# Substitutions at a nanobody interface with tRNA 5-methylaminomethyl-2-thiouridine synthase

Target, tRNA 5-methylaminomethyl-2-thiouridine synthase: MPRYFFHIDNHKPFRDDDGEELPDDNAAWREALRTLRTLESNLDPGQHWRLSVRGPRGPLFDITVDTARLG

Starting nanobody, numbered sequentially along the chain: DVQLQESGGGLVQAGGSLRLSCAASGSISKFYMTGWWRQAPGKEREFVARIDSGGETKLADSVKGRFTISIDSAENTLALQMNRLKPEDTAVYYCFAIHRREYWGQGTQVTVSS

Computed backbone of the complex, before any changes:
């Protein structure tokens, strides 16, 4: 199975050096969404972070989150 | 397969201190975020504190100035130092860690007597 890596960049890069074997790109996207859900519970206004998924052919998916307090 | 185990809970008088620890079956540095939640009987779980891989911390308003969260790299543990404890801090305290997925410990009881 292909191996996918899930990197997180907020104020300091966090690298997923282990990765996970997943059957295909669709499975990697579903895993990225699962990661997003776990991060959501810790989300505050004024944050910026990026979830990057790399597959066997290089970069595959990118999710960015920006939050702000406007009032 | 990640396993988290809390320790350090117990009975303490109001105004006292406790230090909770959370050990991981792998390296604690593999998690981009670790922290603590608590649940009193009959109540919803409540966020207590978290620390990310860059060392940035957040504490709930109810514990700011009294609790400190840290990672002990030498012992490979997450710690929660709890000072000036109050009866309302009584709860089961759960360790959590995030690396692509959410992992939780079984909890440790903290009881603060008046």
């Amino acid at each position: 199975m292909p191996r996918y890596f899930f990197h997180i960049d907020n104020h300091k890069p966090f690298r997923d050096d282990d990765g996970e074997e997943l059957p295909d790109d669709n499975a990697a996207w579903r895993e990225a969404l699962r990661t997003l859900r776990t991060l959501e519970s810790n989300l505050d206004p004024g944050q910026h972070w990026r979830l990057s998924v790399r597959g066997p052919r290089g970069p595959l998916f990118d999710i960015t989150v920006d939050t702000a307090r406007l009032g | 397969d990640v396993q988290l185990q809390e320790s350090g809970g117990g009975l303490v008088q109001a105004g006292g201190s406790l230090r909770l620890s959370c050990a991981a079956s792998g390296s604690i540095s593999k998690f981009y975020m670790t922290g603590w939640w608590r649940q009193a009987p009959g109540k919803e779980r409540e966020f207590v504190a978290r620390i990310d891989s860059g060392g940035e911390t957040k504490l709930a308003d109810s514990v700011k100035g009294r609790f400190t969260i840290s990672i002990d790299s030498a012992e490979n543990t997450l710690a929660l130092q709890m000072n000036r404890l109050k009866p309302e801090d009584t709860a089961v305290y759960y360790c959590f860690a995030i690396h692509r997925r959410e992992y939780w410990g079984q909890g440790t009881q903290v009881t603060v007597s008046s």

All structures and binding effects here came from computation, not from measurement.

## Charged side chains facing the target helix

Introduced into the starting binder, proline in place of Phe31, glutamate in place of Ser53 and glycine in place of Arg101 produced a predicted loss in binding. The mutant could not be placed reliably on the target. Binder Arg101 had formed salt bridges with target Glu20 and Glu31, which glycine cannot do, though the other substitutions may also have contributed.

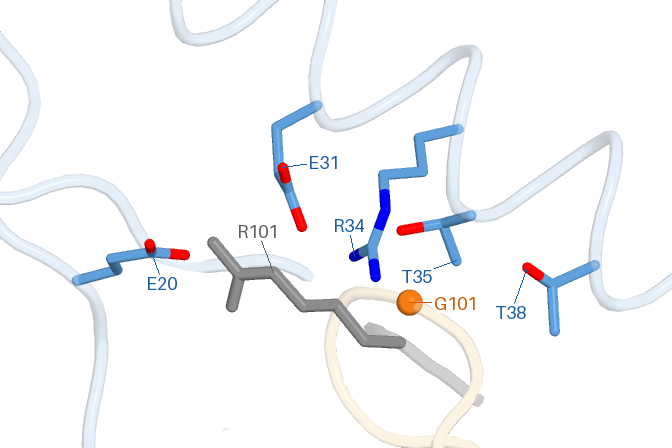
Glycine in place of binder Arg101 near target Glu20, Glu31 and Arg34, with the old side chain gray, the new one orange and target residues blue. These views use one predicted model apiece and draw its polar contacts as dashes; some don't hold up in repeat predictions, and the text doesn't count them.

With leucine in place of Phe31, tyrosine in place of Arg50 and asparagine in place of Glu56, modelled binding was weaker than for the starting binder. No dependable pose emerged to explain this. Originally, binder Arg50 had engaged target Asn42 and Asp44, and binder Glu56 had hydrogen-bonded to target His11.

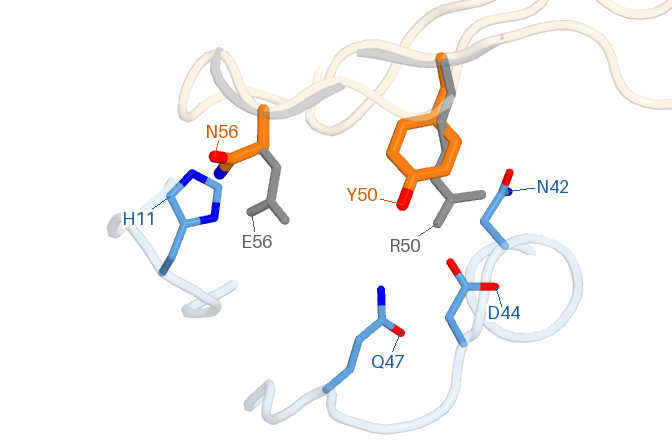
Tyrosine in place of binder Arg50 and asparagine in place of Glu56, overlaid on the earlier pose near target His11, Asn42 and Asp44.

Introducing glutamate in place of Arg50 and arginine in place of Ile98 greatly raised predicted affinity, and this mutant became the working design. Binder Ile98 had only rested against target Thr38. Arginine lay along target Thr38 and Leu39 and hydrogen-bonded to Ser41 and Asn42, suggesting that this stretch of helix suits a long side chain with a polar tip. Binder Glu50 gave up the salt bridge to target Asp44 but still hydrogen-bonded to Asn42. Neither substitution was tested alone.

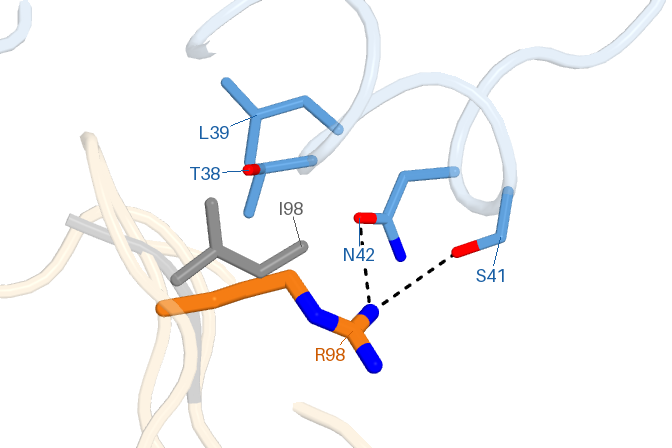
Arginine in place of binder Ile98 beside target Thr38, Leu39, Ser41 and Asn42.

Carrying leucine in place of Arg98 and serine in place of Arg101, the binder was predicted to underperform the working design badly. Its position on the target was uncertain. Leucine cannot reproduce the hydrogen bonds to target Ser41 and Asn42, nor serine the salt bridges to Glu20 and Glu31, so CDR3 probably lost support at both sites.

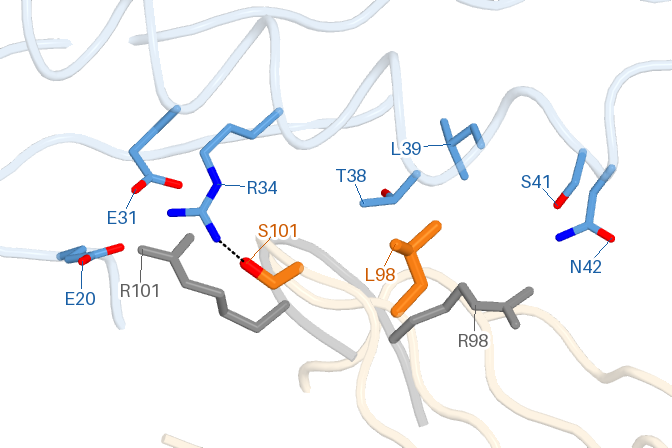
Leucine in place of binder Arg98 and serine in place of Arg101, with target Glu20, Glu31, Ser41 and Asn42.

## The patch around target Phe14

Phenylalanine in place of Glu56 and tyrosine in place of His99 together produced a computed loss in binding. Binder Phe56 packed against target His11, which glutamate had by now only grazed. Binder Tyr99 kept histidine's hydrogen bond to the target Phe6 backbone but exchanged packing on Phe6 for Ile8. Nearby, binder Arg100 lost its hydrogen bond to the target Gly19 backbone and Arg101 its salt bridge to Glu20, possibly outweighing the new packing.

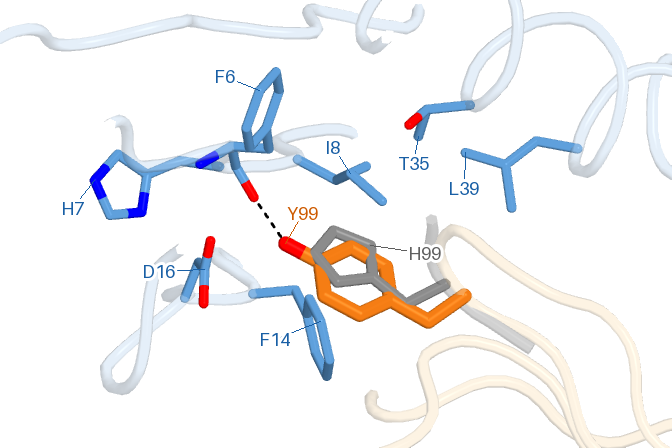
Tyrosine in place of binder His99 among target Phe6, Ile8, Phe14 and Asp16.

With isoleucine in place of Phe31 and phenylalanine in place of Tyr32, predicted binding was much weaker than for the working design. Binder residue 31 merely brushed target Phe14 either way. The ring at 32 still packed against target Ile8, Phe14, Leu39 and Trp49, but without its hydroxyl it lost the hydrogen bond to Asn10. Binder Arg100 also lost its backbone hydrogen bond to target Thr38. These modest changes only partly explained so large a drop.

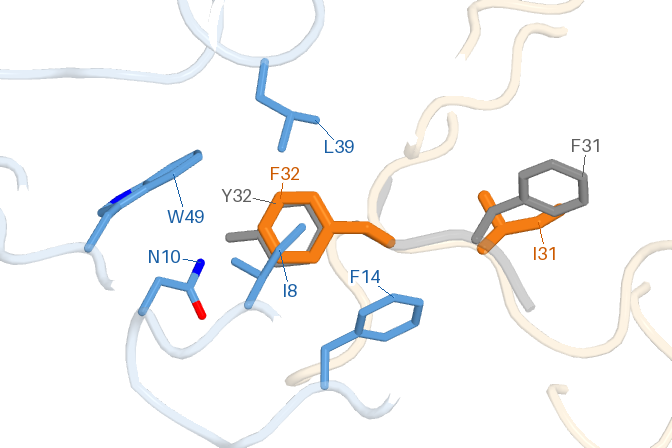
Isoleucine in place of binder Phe31 and phenylalanine in place of Tyr32, near target Ile8, Asn10, Phe14 and Trp49.

Introducing isoleucine in place of Tyr32, histidine in place of Asp52 and leucine in place of Arg100 sharply lowered expected affinity. No convincing complex was obtained. The mutant lacked both the ring that had covered the target's hydrophobic patch and the charge that had paired with target Asp16 and Glu20, and either loss could have mattered.

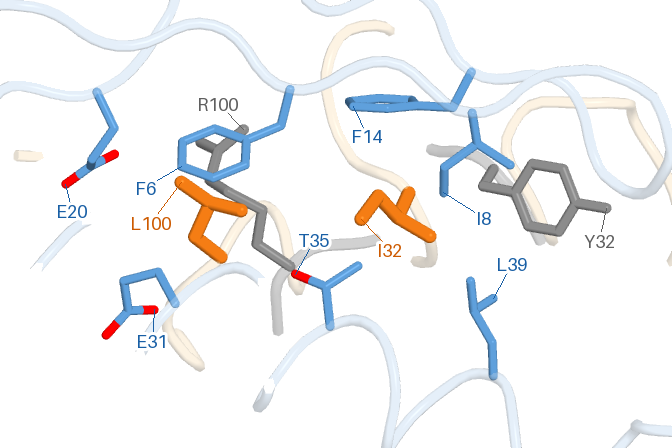
Isoleucine in place of binder Tyr32 and leucine in place of Arg100, with target Phe6, Ile8, Phe14 and Glu20.

A mutant with methionine in place of Phe31, lysine in place of Tyr32 and proline in place of Glu56 fell far short of the working design in predicted binding. Its pose was unresolved. Lysine would bring a charge into the target's greasy Ile8, Phe14 and Leu39 cluster, and proline might have distorted CDR2.

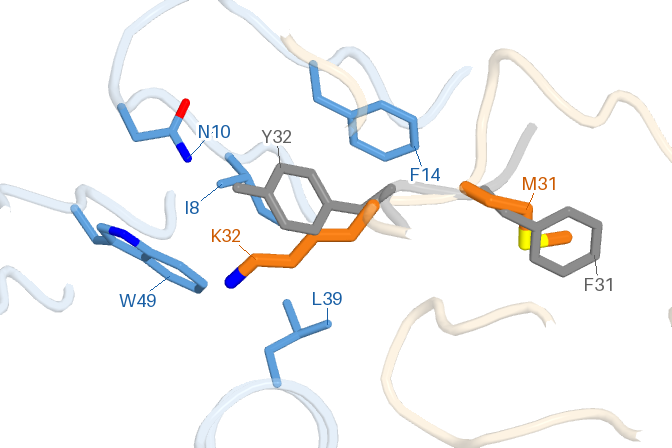
Methionine in place of binder Phe31 and lysine in place of Tyr32, overlaid on the earlier pose near target Ile8, Phe14 and Leu39.

## CDR3 and the surface near target Asn42

Introduced into the working design, alanine in place of Ser29, threonine in place of Ser53 and tyrosine in place of Arg98 produced a large predicted loss in binding. No trustworthy pose resulted. Both binder serines had lain near target Phe14 and were changed conservatively. The likelier cause was the rigid tyrosine, which may not follow arginine's path to target Ser41 and Asn42.

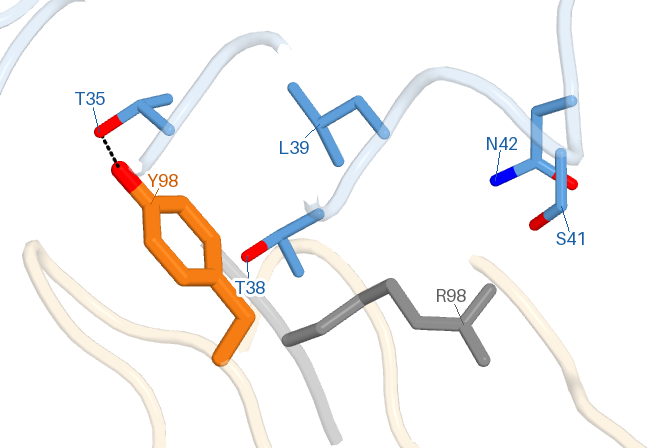
Tyrosine in place of binder Arg98 near target Thr38, Leu39, Ser41 and Asn42.

With asparagine in place of Asp52, isoleucine in place of Arg98 and lysine in place of His99, modelled binding was far weaker, and the binder found no well-defined seat. Isoleucine had been compatible with a pose in the starting binder, so the other substitutions may have contributed. Lysine in particular lacked the flat ring that had rested against target Phe6 and Phe14.

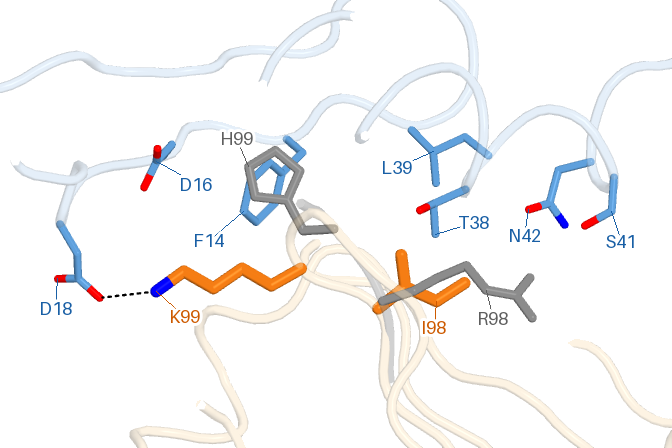
Isoleucine in place of binder Arg98 and lysine in place of His99, with target Phe14, Asp16, Thr38 and Asn42.

Introducing phenylalanine in place of Tyr32, arginine in place of Glu50 and isoleucine in place of Arg98 lowered predicted affinity. Binder Arg50 recovered its salt bridge to target Asp44. However, binder Ile98 packed against target Thr38 and Leu39 without bonding to Ser41 or Asn42, and binder Phe32 lost the hydrogen bond to target Asn10 and the contact with Trp49. The restored ion pair apparently did not compensate.

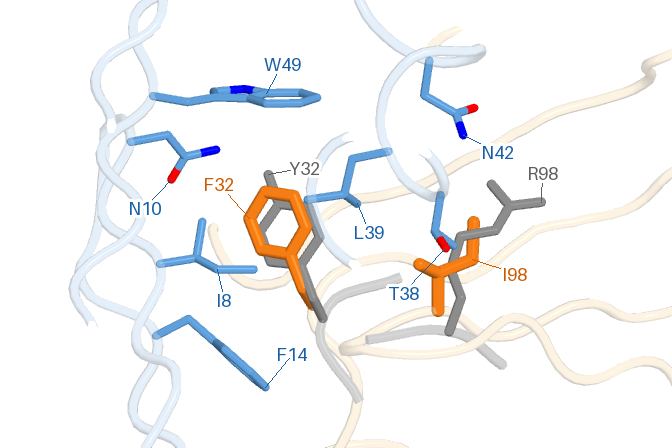
Phenylalanine in place of binder Tyr32 and isoleucine in place of Arg98, near target Asn10, Phe14, Leu39 and Asn42.

Carrying alanine in place of Gly54, aspartate in place of Glu56 and leucine in place of Arg98, the binder was computed to underperform the working design by a wide margin. Its placement was unreliable. Binder residues 54 and 56 had only skimmed target Lys12 and His11, so suspicion fell mainly on losing arginine's hydrogen bonds to the helix.

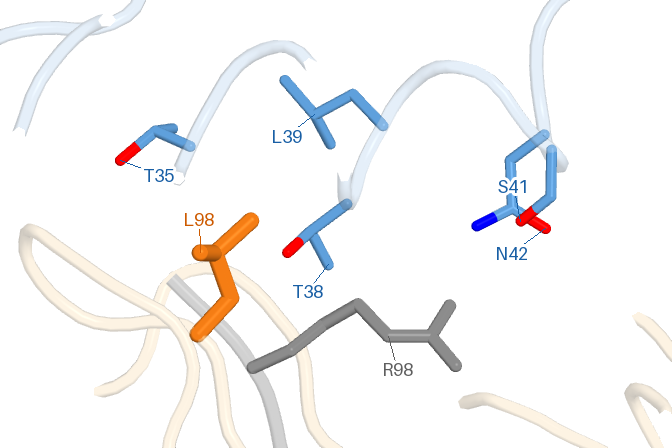
Leucine in place of binder Arg98 beside target Thr38, Leu39, Ser41 and Asn42.

Tyrosine in place of His99 and threonine in place of Glu102 produced a steep predicted loss in binding. Binder Tyr99 kept histidine's contacts and added target Ile8, while binder residue 102 stayed at the fringe of target Thr38. Binder Arg100 again lost its bond to the target Gly19 backbone, but the contacts did not account for the size of the decline.

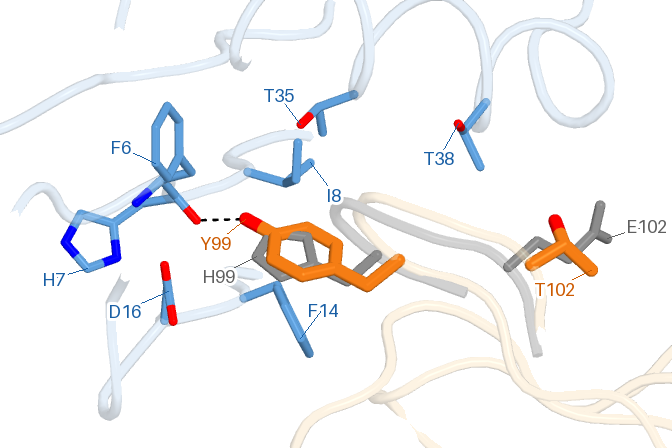
Tyrosine in place of binder His99 and threonine in place of Glu102, with target Phe6, Ile8, Phe14 and Thr38.

## The acidic edge of the target

With tyrosine in place of Lys30 and histidine in place of Glu50, expected binding was much weaker than for the working design. The complex could not be modelled with confidence. Tyrosine could not preserve binder Lys30's salt bridge to target Asp18, and histidine may have disturbed the hydrogen bond to target Asn42.

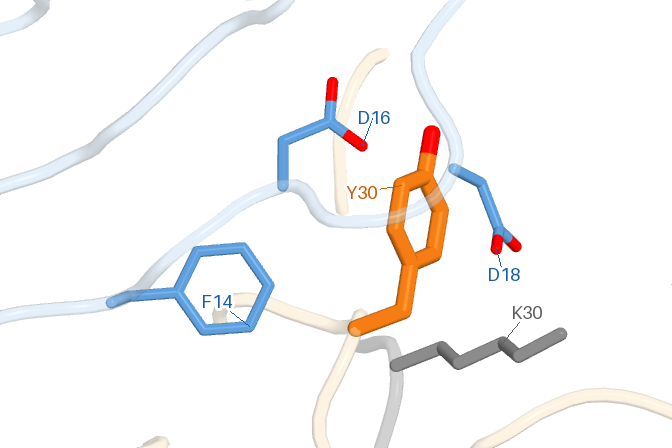
Tyrosine in place of binder Lys30, overlaid on the earlier pose near target Phe14, Asp16 and Asp18.

Introducing threonine in place of Glu50, lysine in place of Arg100 and valine in place of Arg101 greatly lowered predicted affinity and left the pose undetermined. The binder's paired arginines had engaged target Asp16, Glu20 and Glu31. Lysine retains a charge but lacks the broad hydrogen-bonding guanidinium group, and valine offers neither, which plausibly loosened this acidic contact.

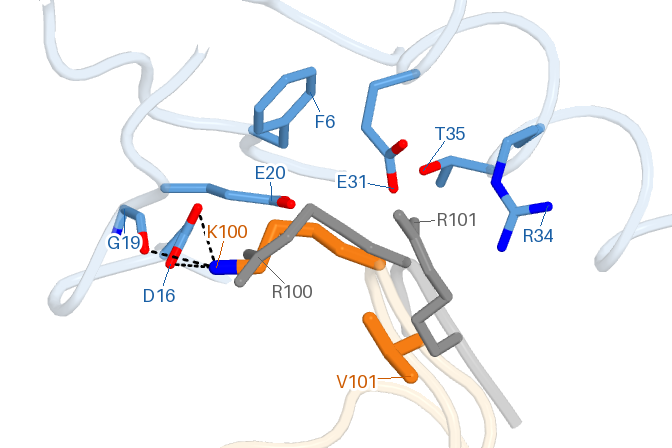
Lysine in place of binder Arg100 and valine in place of Arg101, facing target Asp16, Glu20, Glu31 and Arg34.

## CDR2, CDR3 and the target's Lys12 loop

A mutant with phenylalanine in place of Ser53 and serine in place of Arg98 was predicted to bind far less well than the working design. No credible pose was found. Serine is too short to span the target helix from Thr38 to Asn42 as arginine had, and that loss could have masked any effect of the new ring near target Phe14.

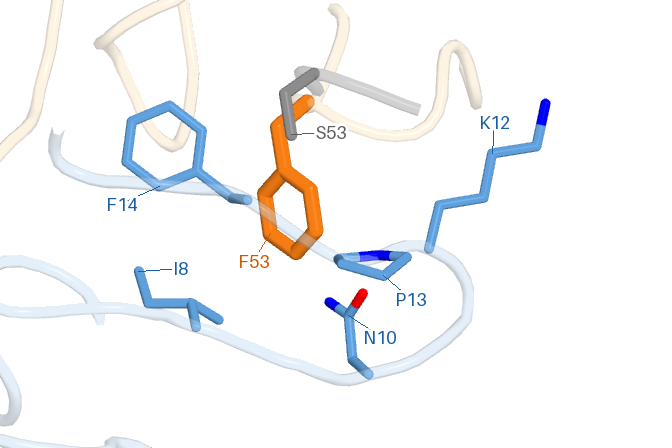
Phenylalanine in place of binder Ser53, overlaid on the earlier pose near target Lys12, Pro13 and Phe14.

Introduced together, tyrosine in place of Ser53, phenylalanine in place of Glu56 and tyrosine in place of His99 produced a predicted gain in binding, and all were carried into the working design. Binder Ser53 had touched only target Phe14, whereas tyrosine packed against both Lys12 and Phe14 and hydrogen-bonded to the Lys12 backbone. Binder Tyr99 again reached target Ile8, and binder Phe56 hardly met target His11. Because those two substitutions had been unfavorable as a pair, Tyr53 made the difference in this background, probably by gripping the loop.

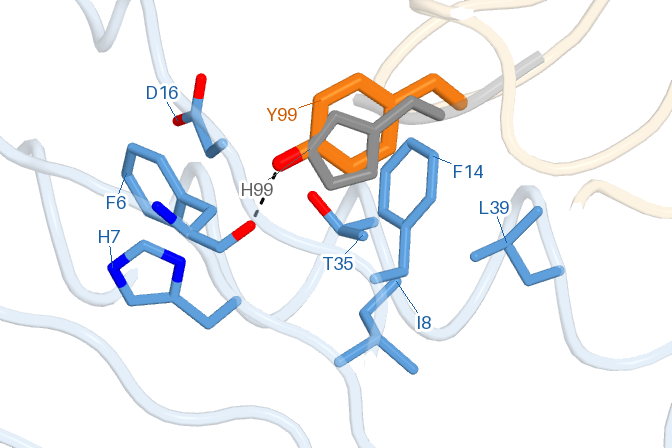
Tyrosine in place of binder His99 against target Phe6, Ile8, Phe14 and Asp16.

With threonine in place of Tyr99 and leucine in place of Arg101, computed binding was far weaker than for the new working design. The binder's position became uncertain. Threonine presumably could not cover target Ile8, Phe14 and Asp16 as the ring had, and leucine could not form the salt bridge to target Glu31.

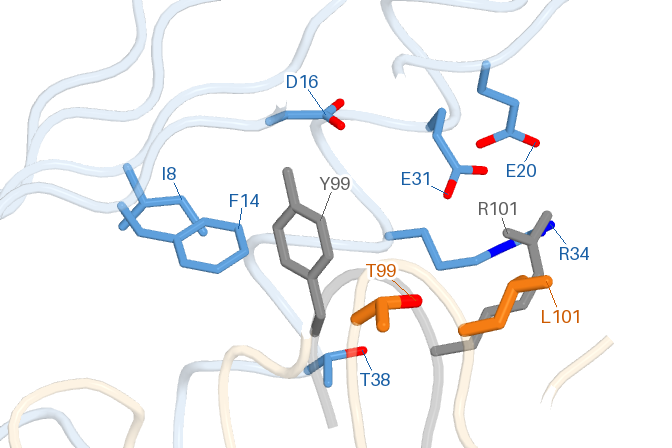
Threonine in place of binder Tyr99 and leucine in place of Arg101, near target Ile8, Phe14, Asp16 and Glu31.

Introducing valine in place of Phe31 and arginine in place of Glu50 strongly lowered predicted affinity. Binder Arg50 regained the salt bridge to target Asp44, and residue 31 remained peripheral to target Phe14. Meanwhile, binder Tyr32 lost a hydrogen bond to target Trp49, Arg98 its packing on Leu39, and Arg100 its backbone bond to Thr38. Either substitution may have shifted the core of the interface.

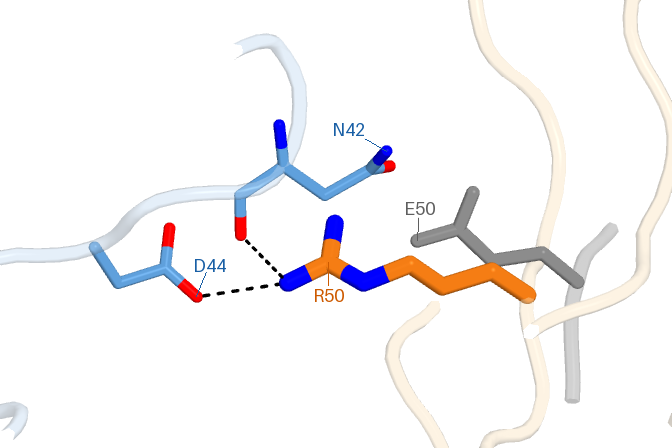
Arginine in place of binder Glu50 beside target Asn42 and Asp44.

## The whole interface

The best design carried Glu50, Tyr53, Phe56, Arg98 and Tyr99, and was predicted to bind far better than the starting nanobody, with a confidently modelled interface.

Its sequence: DVQLQESGGGLVQAGGSLRLSCAASGSISKFYMTGWWRQAPGKEREFVAEIDYGGFTKLADSVKGRFTISIDSAENTLALQMNRLKPEDTAVYYCFARYRREYWGQGTQVTVSS

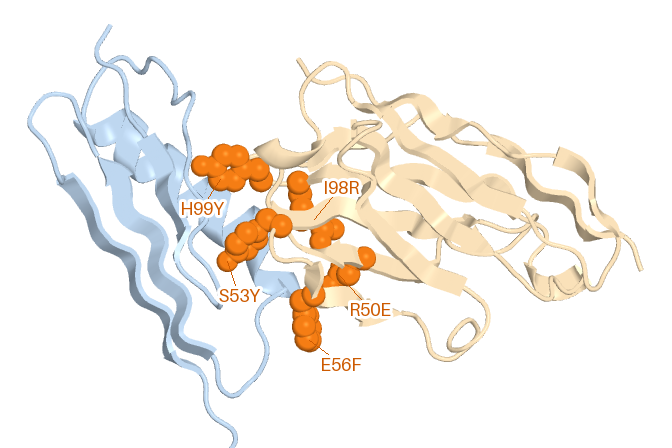
The final complex, with the target pale blue, the binder pale orange and side chains that differ from the start as orange spheres.

The predictions favored aromatic side chains around target Phe14. Binder Tyr32 covered target Ile8, Phe14 and Leu39 while hydrogen-bonding to Asn10 and Trp49, and binder Tyr53 held the target's Lys12 loop. Binder position 99 appeared to need a ring, although tyrosine was not shown to be better than histidine, nor Phe56 better than glutamate.

Along the target helix, they favored binder Arg98 reaching over Thr38 and Leu39 to Asn42, with binder Glu50 also bonding to Asn42. The target's acidic edge favored positive charge, with binder Lys30 at Asp18, Arg100 at Glu20 and Glu31, and Arg101 at Glu31.

The predictions argued against replacing Tyr32 or the CDR3 arginines, and against restoring Arg50 merely for its salt bridge. Every mutant that replaced binder Phe31 also fared worse despite that residue's marginal contact, perhaps because it supports CDR1. Since substitutions always came in combination, most of these preferences remain inferences.